User: What is the target, and where does the binder sit on it?

Advisor: It is a bacterial ASCH domain-containing protein, possibly just one domain of it. The site is mostly helical, with a short strand and some loops alongside. All structures and binding outcomes here are predictions from a modelled interface, not measurements.

User: Here is the target: MNIIFKEEALSELYETGKTKDKKYKQICKNKRLVDGYIRAVGIIYDVECTDELKNFSFLHYEKLRHQQKEPLSSVRLVNGLVERLLFKETQDGIEVELIEIDSTHYGNKK

And the starting nanobody: QVQLVESGGGVVQPGRSLRLSCAASGFILGNYRMGWYRQAPGKQRELVASIKSFTGGTNYADSVKGRFTISRDNSKNTMYLQMNSLKPEDTAVYYCAKNDSPDRSYPRPYWGQGTQVTVSS

Computed backbone of the complex, before any changes:
């Protein structure tokens, strides 16, 4: 499936397991989170549409329909941890834009 | 630190077979979508075959379907391209690549140095 990375930091983290973006400093310190992120992105690349993410129960795939005009979706990076990858679904769920890793559960950032 | 080293190219007669290898270092090859590309003189580099990370699905260019097989051995951190029934139009430099993404938004594929395949009588 086609993936658009909203920020270079998300692409760097996928490609190398590292990024210097301060937003992801704590994630880069946690190997389980880095490995979980790489796995989640790899599975998104592998599937034909976002509906297939339901087949990976450990991802806990969710659609957040009422949050704003364009719905956001999420997957969990590591079972037992709160961090989620947030993304937009486009073209009827055959393309995604990766937005950010959320450490506060559904975008309560600070 | 990411390195991809292709090997196994050579000069062969039409109808013969070659097996290309791509040894990876600096990353776990099985975690990423991997691909084989080729570039003939005066042409753009084109995708030949790809293999998915976790689901293991494969994809092939129409010109090589049924003749070429992509595979990997995660214990050796190595990807392969088995090329059967070689034709003169398969003559090219073959490259392996990490992050075979057609979108090209941010991830840049990491390329090896390439290995030459020449099919001629």
């Amino acid at each position: 499936m086609n993936i658009i990375f909203k920020e270079e930091a998300l692409s760097e983290l996928y490609e190398t397991g590292k990024t210097k973006d301060k937003k992801y400093k704590q994630i880069c310190k946690n190997k389980r989170l880095v490995d979980g992120y790489i796995r989640a992105v790899g599975i998104i690349y592998d599937v034909e549409c976002t509906d297939e993410l339901k087949n990976f129960s450990f991802l806990h795939y969710e659609k957040l329909r009422h949050q704003q005009k364009e719905p956001l979706s999420s997957v969990r990076l590591v079972n037992g941890l709160v961090e989620r990858l947030l993304f937009k679904e486009t073209q009827d769920g055959i393309e995604v834009e990766l937005i950010e890793i959320d450490s506060t559960h559904y975008g309560n950032k600070k | 630190q990411v390195q991809l080293v292709e090997s196994g190219g050579g000069v062969v007669q039409p109808g013969r077979s070659l097996r290309l290898s791509c040894a990876a270092s600096g990353f776990i090859l099985g975690n990423y979508r991997m691909g084989w590309y080729r570039q003939a003189p005066g042409k753009q580099r084109e995708l030949v075959a790809s293999i998915k990370s976790f689901t293991g699905g494969t994809n092939y260019a129409d010109s090589v379907k049924g003749r070429f097989t992509i595979s990997r051995d995660n214990s050796k951190n190595t990807m392969y391209l088995q090329m059967n029934s070689l034709k003169p139009e398969d003559t090219a430099v073959y490259y392996c690549a990490k992050n075979d993404s057609p979108d090209r938004s941010y991830p840049r594929p990491y390329w090896g140095q390439g290995t030459q395949v020449t099919v001629s009588s």

How do they meet?

Advisor: Numbering runs sequentially along each chain, without an antibody scheme. In the binder's CDR1, Tyr32 rests against target Tyr14 and Ile38, and Arg33 hydrogen-bonds to the backbone of target Tyr45. In CDR2, Lys52 through Thr55 gather around target Asp46. In CDR3, Lys98 reaches target Glu15 and Ser101 meets target Tyr45.

User: Give me a call on Thr55Val/Tyr110His: keep, cut, or indifferent?

Advisor: Keep; predicted binding improves, making this the best design so far. Thr55 hydrogen-bonds to target Asp46. Valine bonds to it through the backbone and adds contact with target Ile43 and Phe56, which plausibly suit a nonpolar side chain. Position 110 has no lasting contact either way. Binder Tyr106 and Arg108 also gain bonds to target Glu8, so the credit is hard to assign.

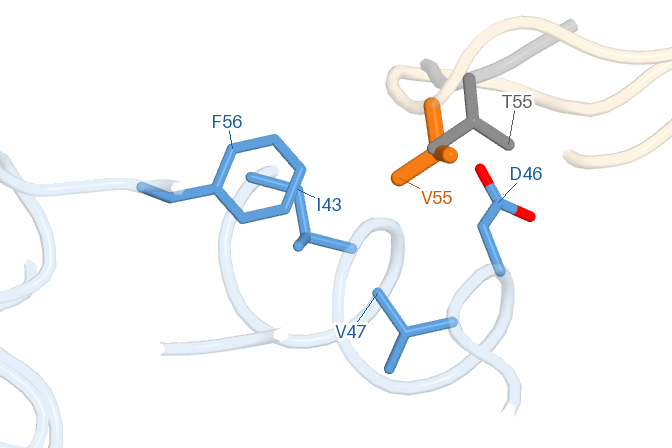
Thr55Val beside target Ile43, Asp46 and Phe56, with the old side chain gray, the new one orange and target residues blue. In every panel, a dashed line is a polar contact in that particular model; the text follows the consensus of the predictions, so the two can differ.

User: If Ser101Phe/Arg104Tyr were adopted, would it be worth keeping?

Advisor: No, modelled binding declines. Phe101 lies against target Tyr45, which serine only grazes, while position 104 loses its faint touch on target Ile3. Binder Tyr106 lets go of target Glu7 and Glu8, suggesting that the new rings disturb CDR3.

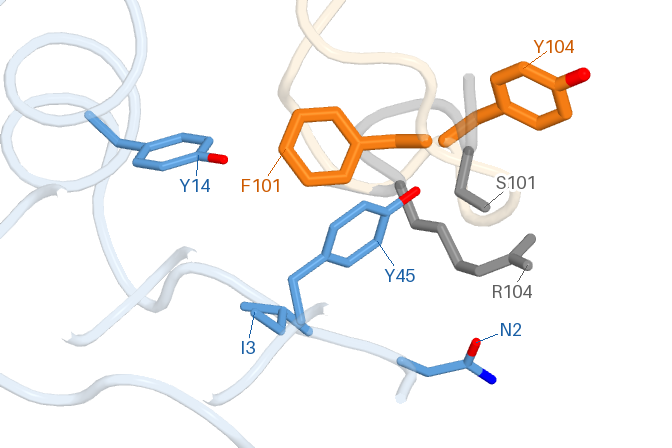
Ser101Phe/Arg104Tyr with target Ile3, Tyr14 and Tyr45.

User: Evaluate the effect of Phe54Asn/Arg108His on affinity.

Advisor: Predicted affinity decreases sharply. Phe54 covers target Arg39, Gly42 and Ile43, a patch that small, polar asparagine hardly reaches. Arg108 forms a salt bridge with target Glu8 and a hydrogen bond with target Ser11, and the shorter histidine makes neither. Either loss could explain the drop.

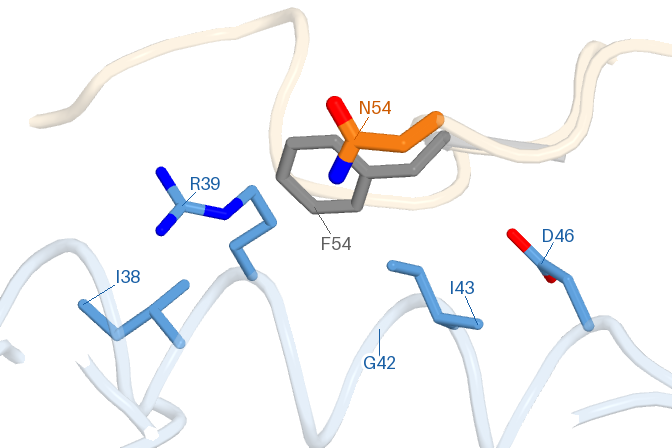
Phe54Asn with target Arg39, Gly42 and Ile43.

User: Suppose Asn31Phe/Tyr106His were introduced. What would happen to binding?

Advisor: Little change is predicted, so neither is carried forward. Phe31 keeps asparagine's contact with target Ile38 and adds target Asp35. His106 gives up tyrosine's hold on target Phe5, Glu7, Glu8 and Ser11, and binder Arg108 loses its salt bridge. A gain and a loss may be cancelling.

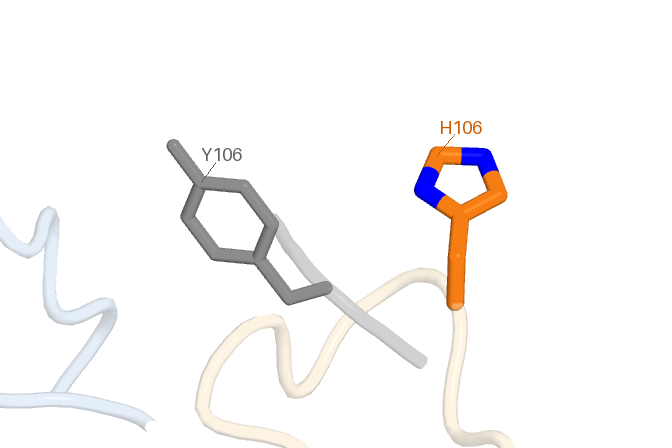
Tyr106His, with the old binder laid onto the new pose and no target residue near enough to draw.

User: Before I put Asn31Tyr/Phe54Trp on the order sheet, does it hurt binding?

Advisor: No, it is predicted to help, and both substitutions join the best design so far. Tyr31 retains contact with target Ile38 and adds packing and a hydrogen bond with target Asp35. Trp54 meets the same residues as phenylalanine, perhaps covering them more fully, since target Gly42 has no side chain and leaves room for a broad ring.

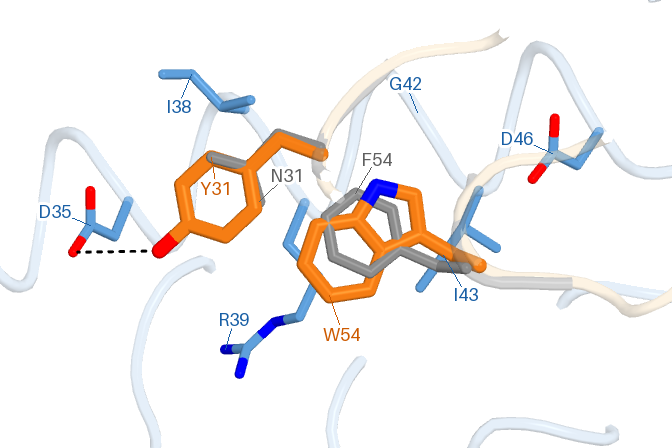
Asn31Tyr/Phe54Trp with target Asp35, Ile38, Arg39, Gly42 and Ile43.

User: Is the Trp54Tyr/Tyr106Leu mutant a weaker or stronger partner?

Advisor: Weaker, by prediction. Tyr54 preserves tryptophan's contacts, but Leu106 loses tyrosine's packing and its bond to the backbone of target Glu8. Binder Ser53 and Val55 each drop a bond to target Asp46, and the binder's Arg108 salt bridge opens. The cost may be spread over both loops.

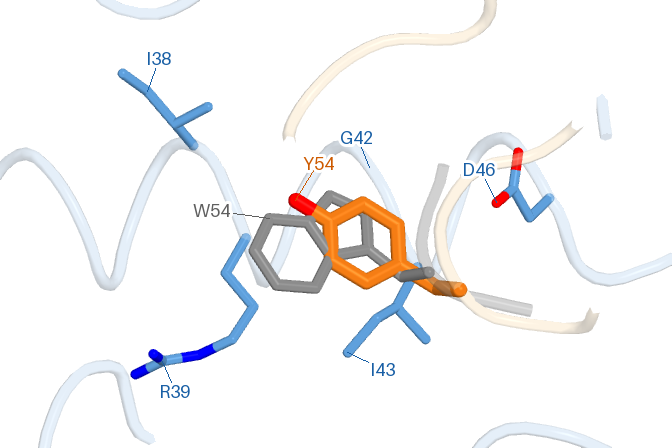
Trp54Tyr with target Arg39, Gly42, Ile43 and Asp46.

User: Keep, cut, or indifferent on Tyr32Leu/Arg108Tyr?

Advisor: Cut; computed binding worsens greatly. Leu32 still touches target Tyr14 and Ile38 but has no hydroxyl to bond with the Tyr14 backbone. Uncharged Tyr108 cannot replace the salt bridge to target Glu8 and only brushes target Glu15. The binder also shifts, possibly because two polar anchors go at once.

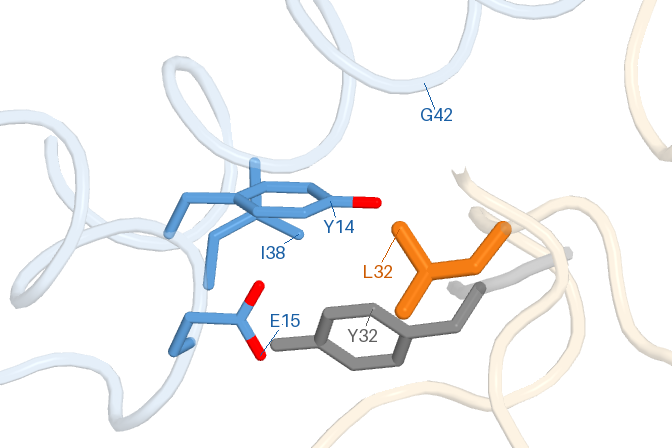
Tyr32Leu with target Tyr14, Glu15 and Ile38.

User: Would Tyr31Asn/Val55Ser be worth adopting?

Advisor: No, predicted binding declines steeply. Asn31 loses the hydrogen bond and packing with target Asp35. Ser55 keeps the backbone bond to target Asp46 but lacks valine's contact with target Ile43 and Phe56. Both small, polar replacements seem to leave useful surface uncovered.

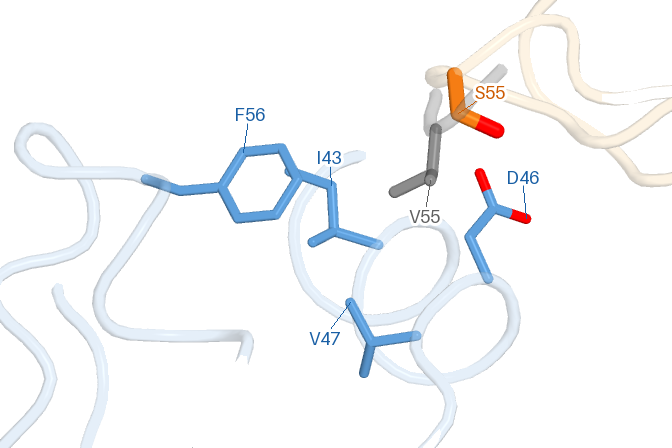
Val55Ser with target Ile43, Asp46 and Phe56.

User: How does Trp54Tyr/Asp100Ser affect affinity?

Advisor: Modelled affinity decreases. Tyrosine again covers tryptophan's patch, and position 100 has no stable contact before or after, so the local contacts explain little. The binder moves, however: its Ser53 loses a bond to target Asp46, and its Asp103 stops packing against target Phe5.

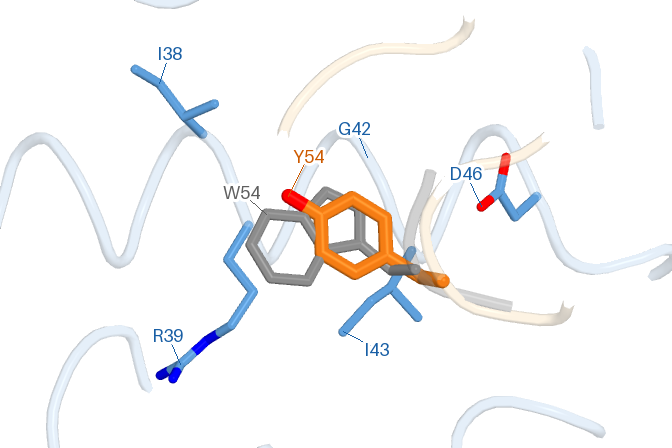
Trp54Tyr with target Ile38, Arg39, Gly42 and Ile43.

User: What would happen with Ser53Asp/Arg108Asn?

Advisor: Binding is expected to weaken greatly. Asp53 keeps the backbone bond to target Asp46 but loses serine's side-chain bond, and the neighbouring negative charges probably repel. Asn108 loses all of arginine's contacts along target Glu8, Ser11, Glu12 and Glu15. New contacts elsewhere, including binder Ser101 with target Glu15, do not compensate.

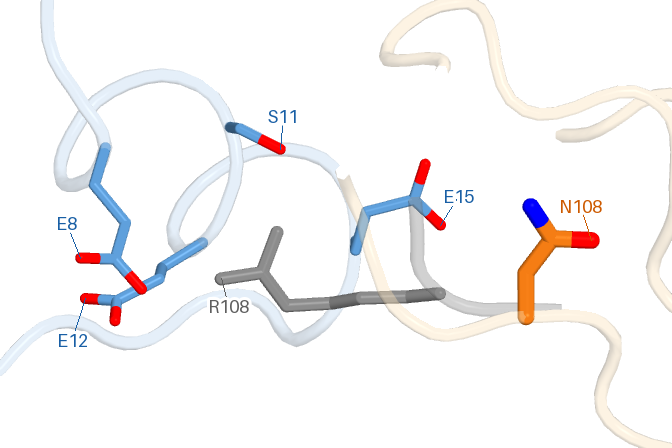
Arg108Asn with target Glu8, Ser11, Glu12 and Glu15.

User: Before I order Trp54Ile/Ser101Leu, does it hurt binding?

Advisor: Yes, predicted binding suffers badly. Of tryptophan's partners, Ile54 retains only target Arg39, and the binder changes position. Leu101 meets target Tyr45 more fully than serine does, but that is not enough. Position 54 appears to need a flat ring as well as hydrophobicity.

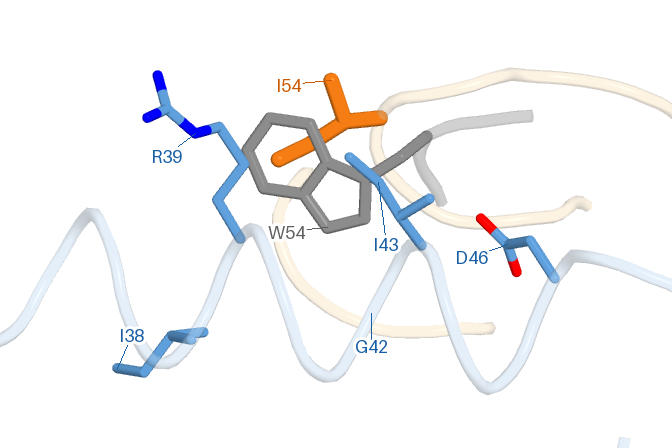
Trp54Ile with target Arg39, Gly42 and Ile43.

User: Is the Ser53Lys/Ser105Asn mutant weaker or stronger?

Advisor: Much weaker, the prediction says. Despite its complementary charge, Lys53 forms no salt bridge with target Asp46 and loses serine's side-chain bond, perhaps because it is too long. Asn105 turns a glancing contact into a bond with the backbone of target Phe5, while binder Arg108 loses target Ser11 and Glu12.

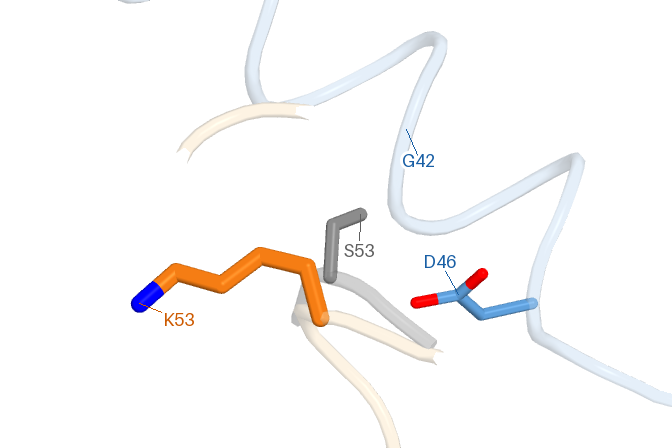
Ser53Lys with target Gly42 and Asp46.

User: What is your call on Asn99Glu/Arg104Ala?

Advisor: Keep; computed binding improves, and this becomes the best design so far. Direct contacts don't explain it: Glu99 loses asparagine's hydrogen bond to target Glu15, and position 104 has no persistent contact either way. Elsewhere, binder Pro102 settles against target Ile3 and Phe5, and binder Arg33 against target Tyr45, so CDR3 may adopt a better-fitting shape.

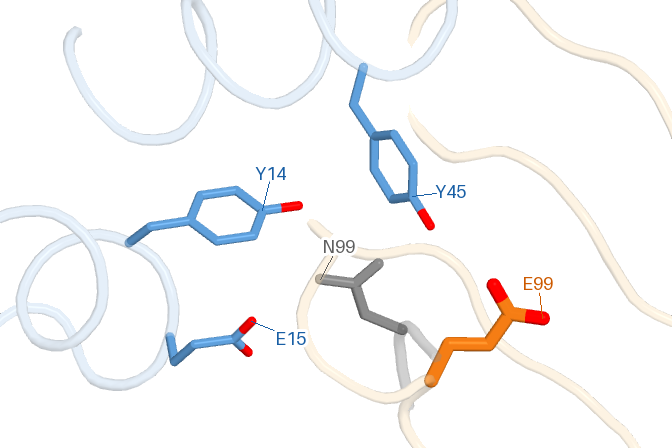
Asn99Glu with target Tyr14, Glu15 and Tyr45.

User: If Tyr31Asn/Asp103Ile were adopted, would it earn its place?

Advisor: No, predicted binding falls a long way. Asn31 trades target Asp35 and Ile38 for contact with target Arg39. Ile103 still touches target Phe5 but loses aspartate's bond to that residue's backbone and its contact with target Ile4. The binder shifts, and its Trp54 comes away from target Gly42.

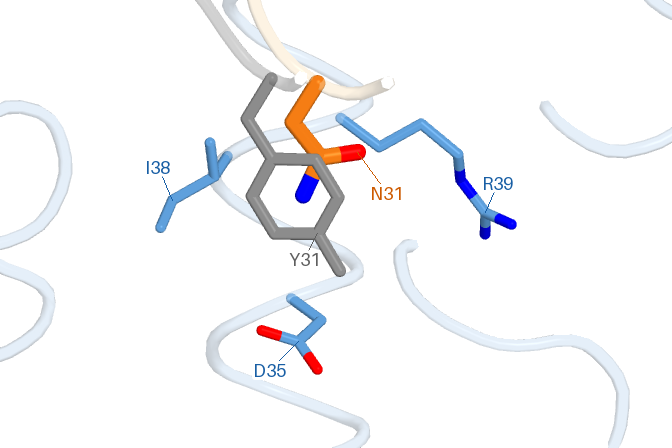
Tyr31Asn with target Asp35, Ile38 and Arg39.

User: Evaluate Tyr31Phe/Trp54Tyr for affinity.

Advisor: Expected affinity decreases. Phe31 packs like tyrosine but, lacking the hydroxyl, cannot hydrogen-bond to target Asp35. Tyr54 keeps tryptophan's partners, yet binder Ser53 loses a bond to target Asp46, as in each mutant carrying Trp54Tyr. Tryptophan may therefore help seat CDR2.

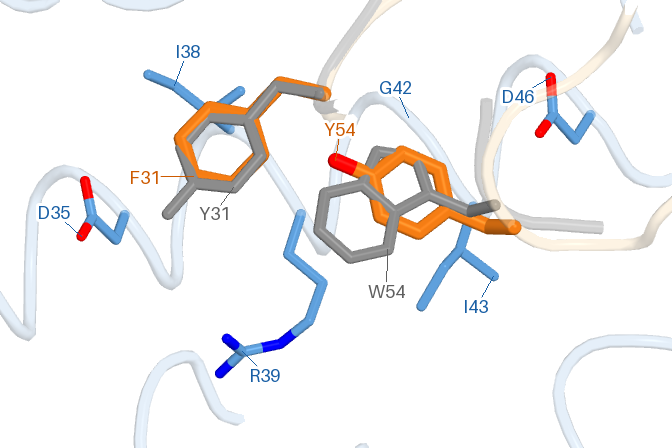
Tyr31Phe/Trp54Tyr with target Asp35, Ile38, Gly42 and Asp46.

User: Suppose Arg33Lys/Lys52Arg went in. What then?

Advisor: Modelled binding weakens greatly, although both charges are preserved. Arg52 reproduces lysine's contacts with target Asp46. Lys33 still leans on target Tyr45 but loses arginine's bond to its backbone and the salt bridge to target Asp46. Arginine's branched tip can probably serve both partners in a way that lysine's single amine cannot.

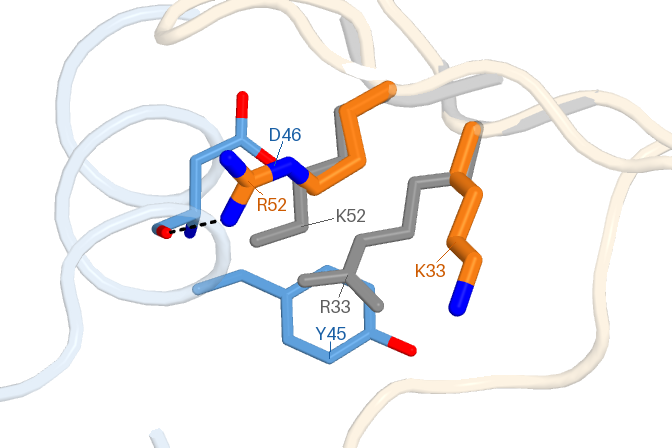
Arg33Lys/Lys52Arg with target Tyr45 and Asp46.

User: Before Tyr31Asp/Asp100His goes on the order sheet, does it hurt?

Advisor: Yes, predicted binding suffers heavily. Asp31 gains a salt bridge with target Arg39 but loses target Asp35, which may repel it. His100 presses on target Glu15, which aspartate only skims. The binder shifts and its Arg33 leaves target Tyr45, so the new contacts seem to come at the expense of the overall fit.

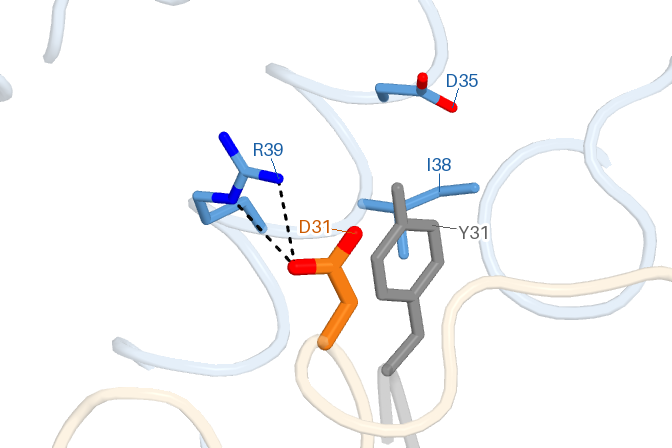
Tyr31Asp with target Asp35, Ile38 and Arg39.

User: Which design is best overall?

Advisor: The one carrying Asn31Tyr/Phe54Trp/Thr55Val/Asn99Glu/Arg104Ala/Tyr110His. It is predicted to bind far better than the start, with a confidently modelled interface.

Its sequence: QVQLVESGGGVVQPGRSLRLSCAASGFILGYYRMGWYRQAPGKQRELVASIKSWVGGTNYADSVKGRFTISRDNSKNTMYLQMNSLKPEDTAVYYCAKEDSPDASYPRPHWGQGTQVTVSS

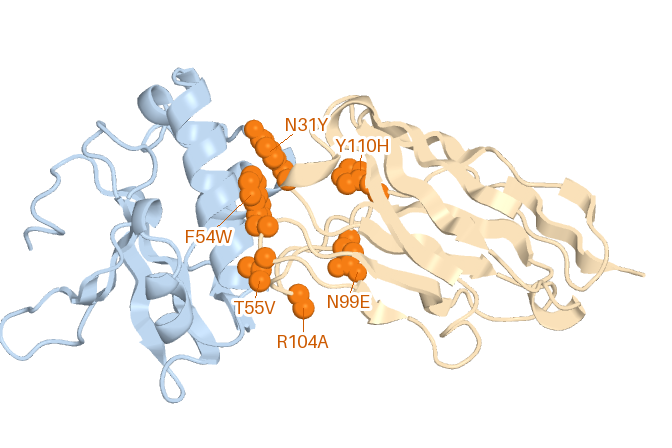
The final complex, with the target pale blue, the binder pale orange and side chains that differ from the start as orange spheres.

User: What does this target want from a binder?

Advisor: Because the substitutions come in pairs, individual preferences are inferred. The predictions favor aromatic rings against the target's helices: binder Tyr31 bonding to target Asp35, Tyr32 to the backbone of target Tyr14, and Trp54 lying over target Gly42. Around target Asp46, they favor arginine at binder position 33, a small hydroxyl at 53 and nonpolar valine at 55. In CDR3, Pro102 and Asp103 meet the target's strand, while Tyr106 and a long, positive Arg108 engage target Glu8.

They disfavor small polar residues at binder position 31, nonaromatic ones at 54, either charge at 53, and replacing Arg33 or Arg108. Extra bulk at 101 shows no benefit, and a new contact seems worth little if it unseats these anchors.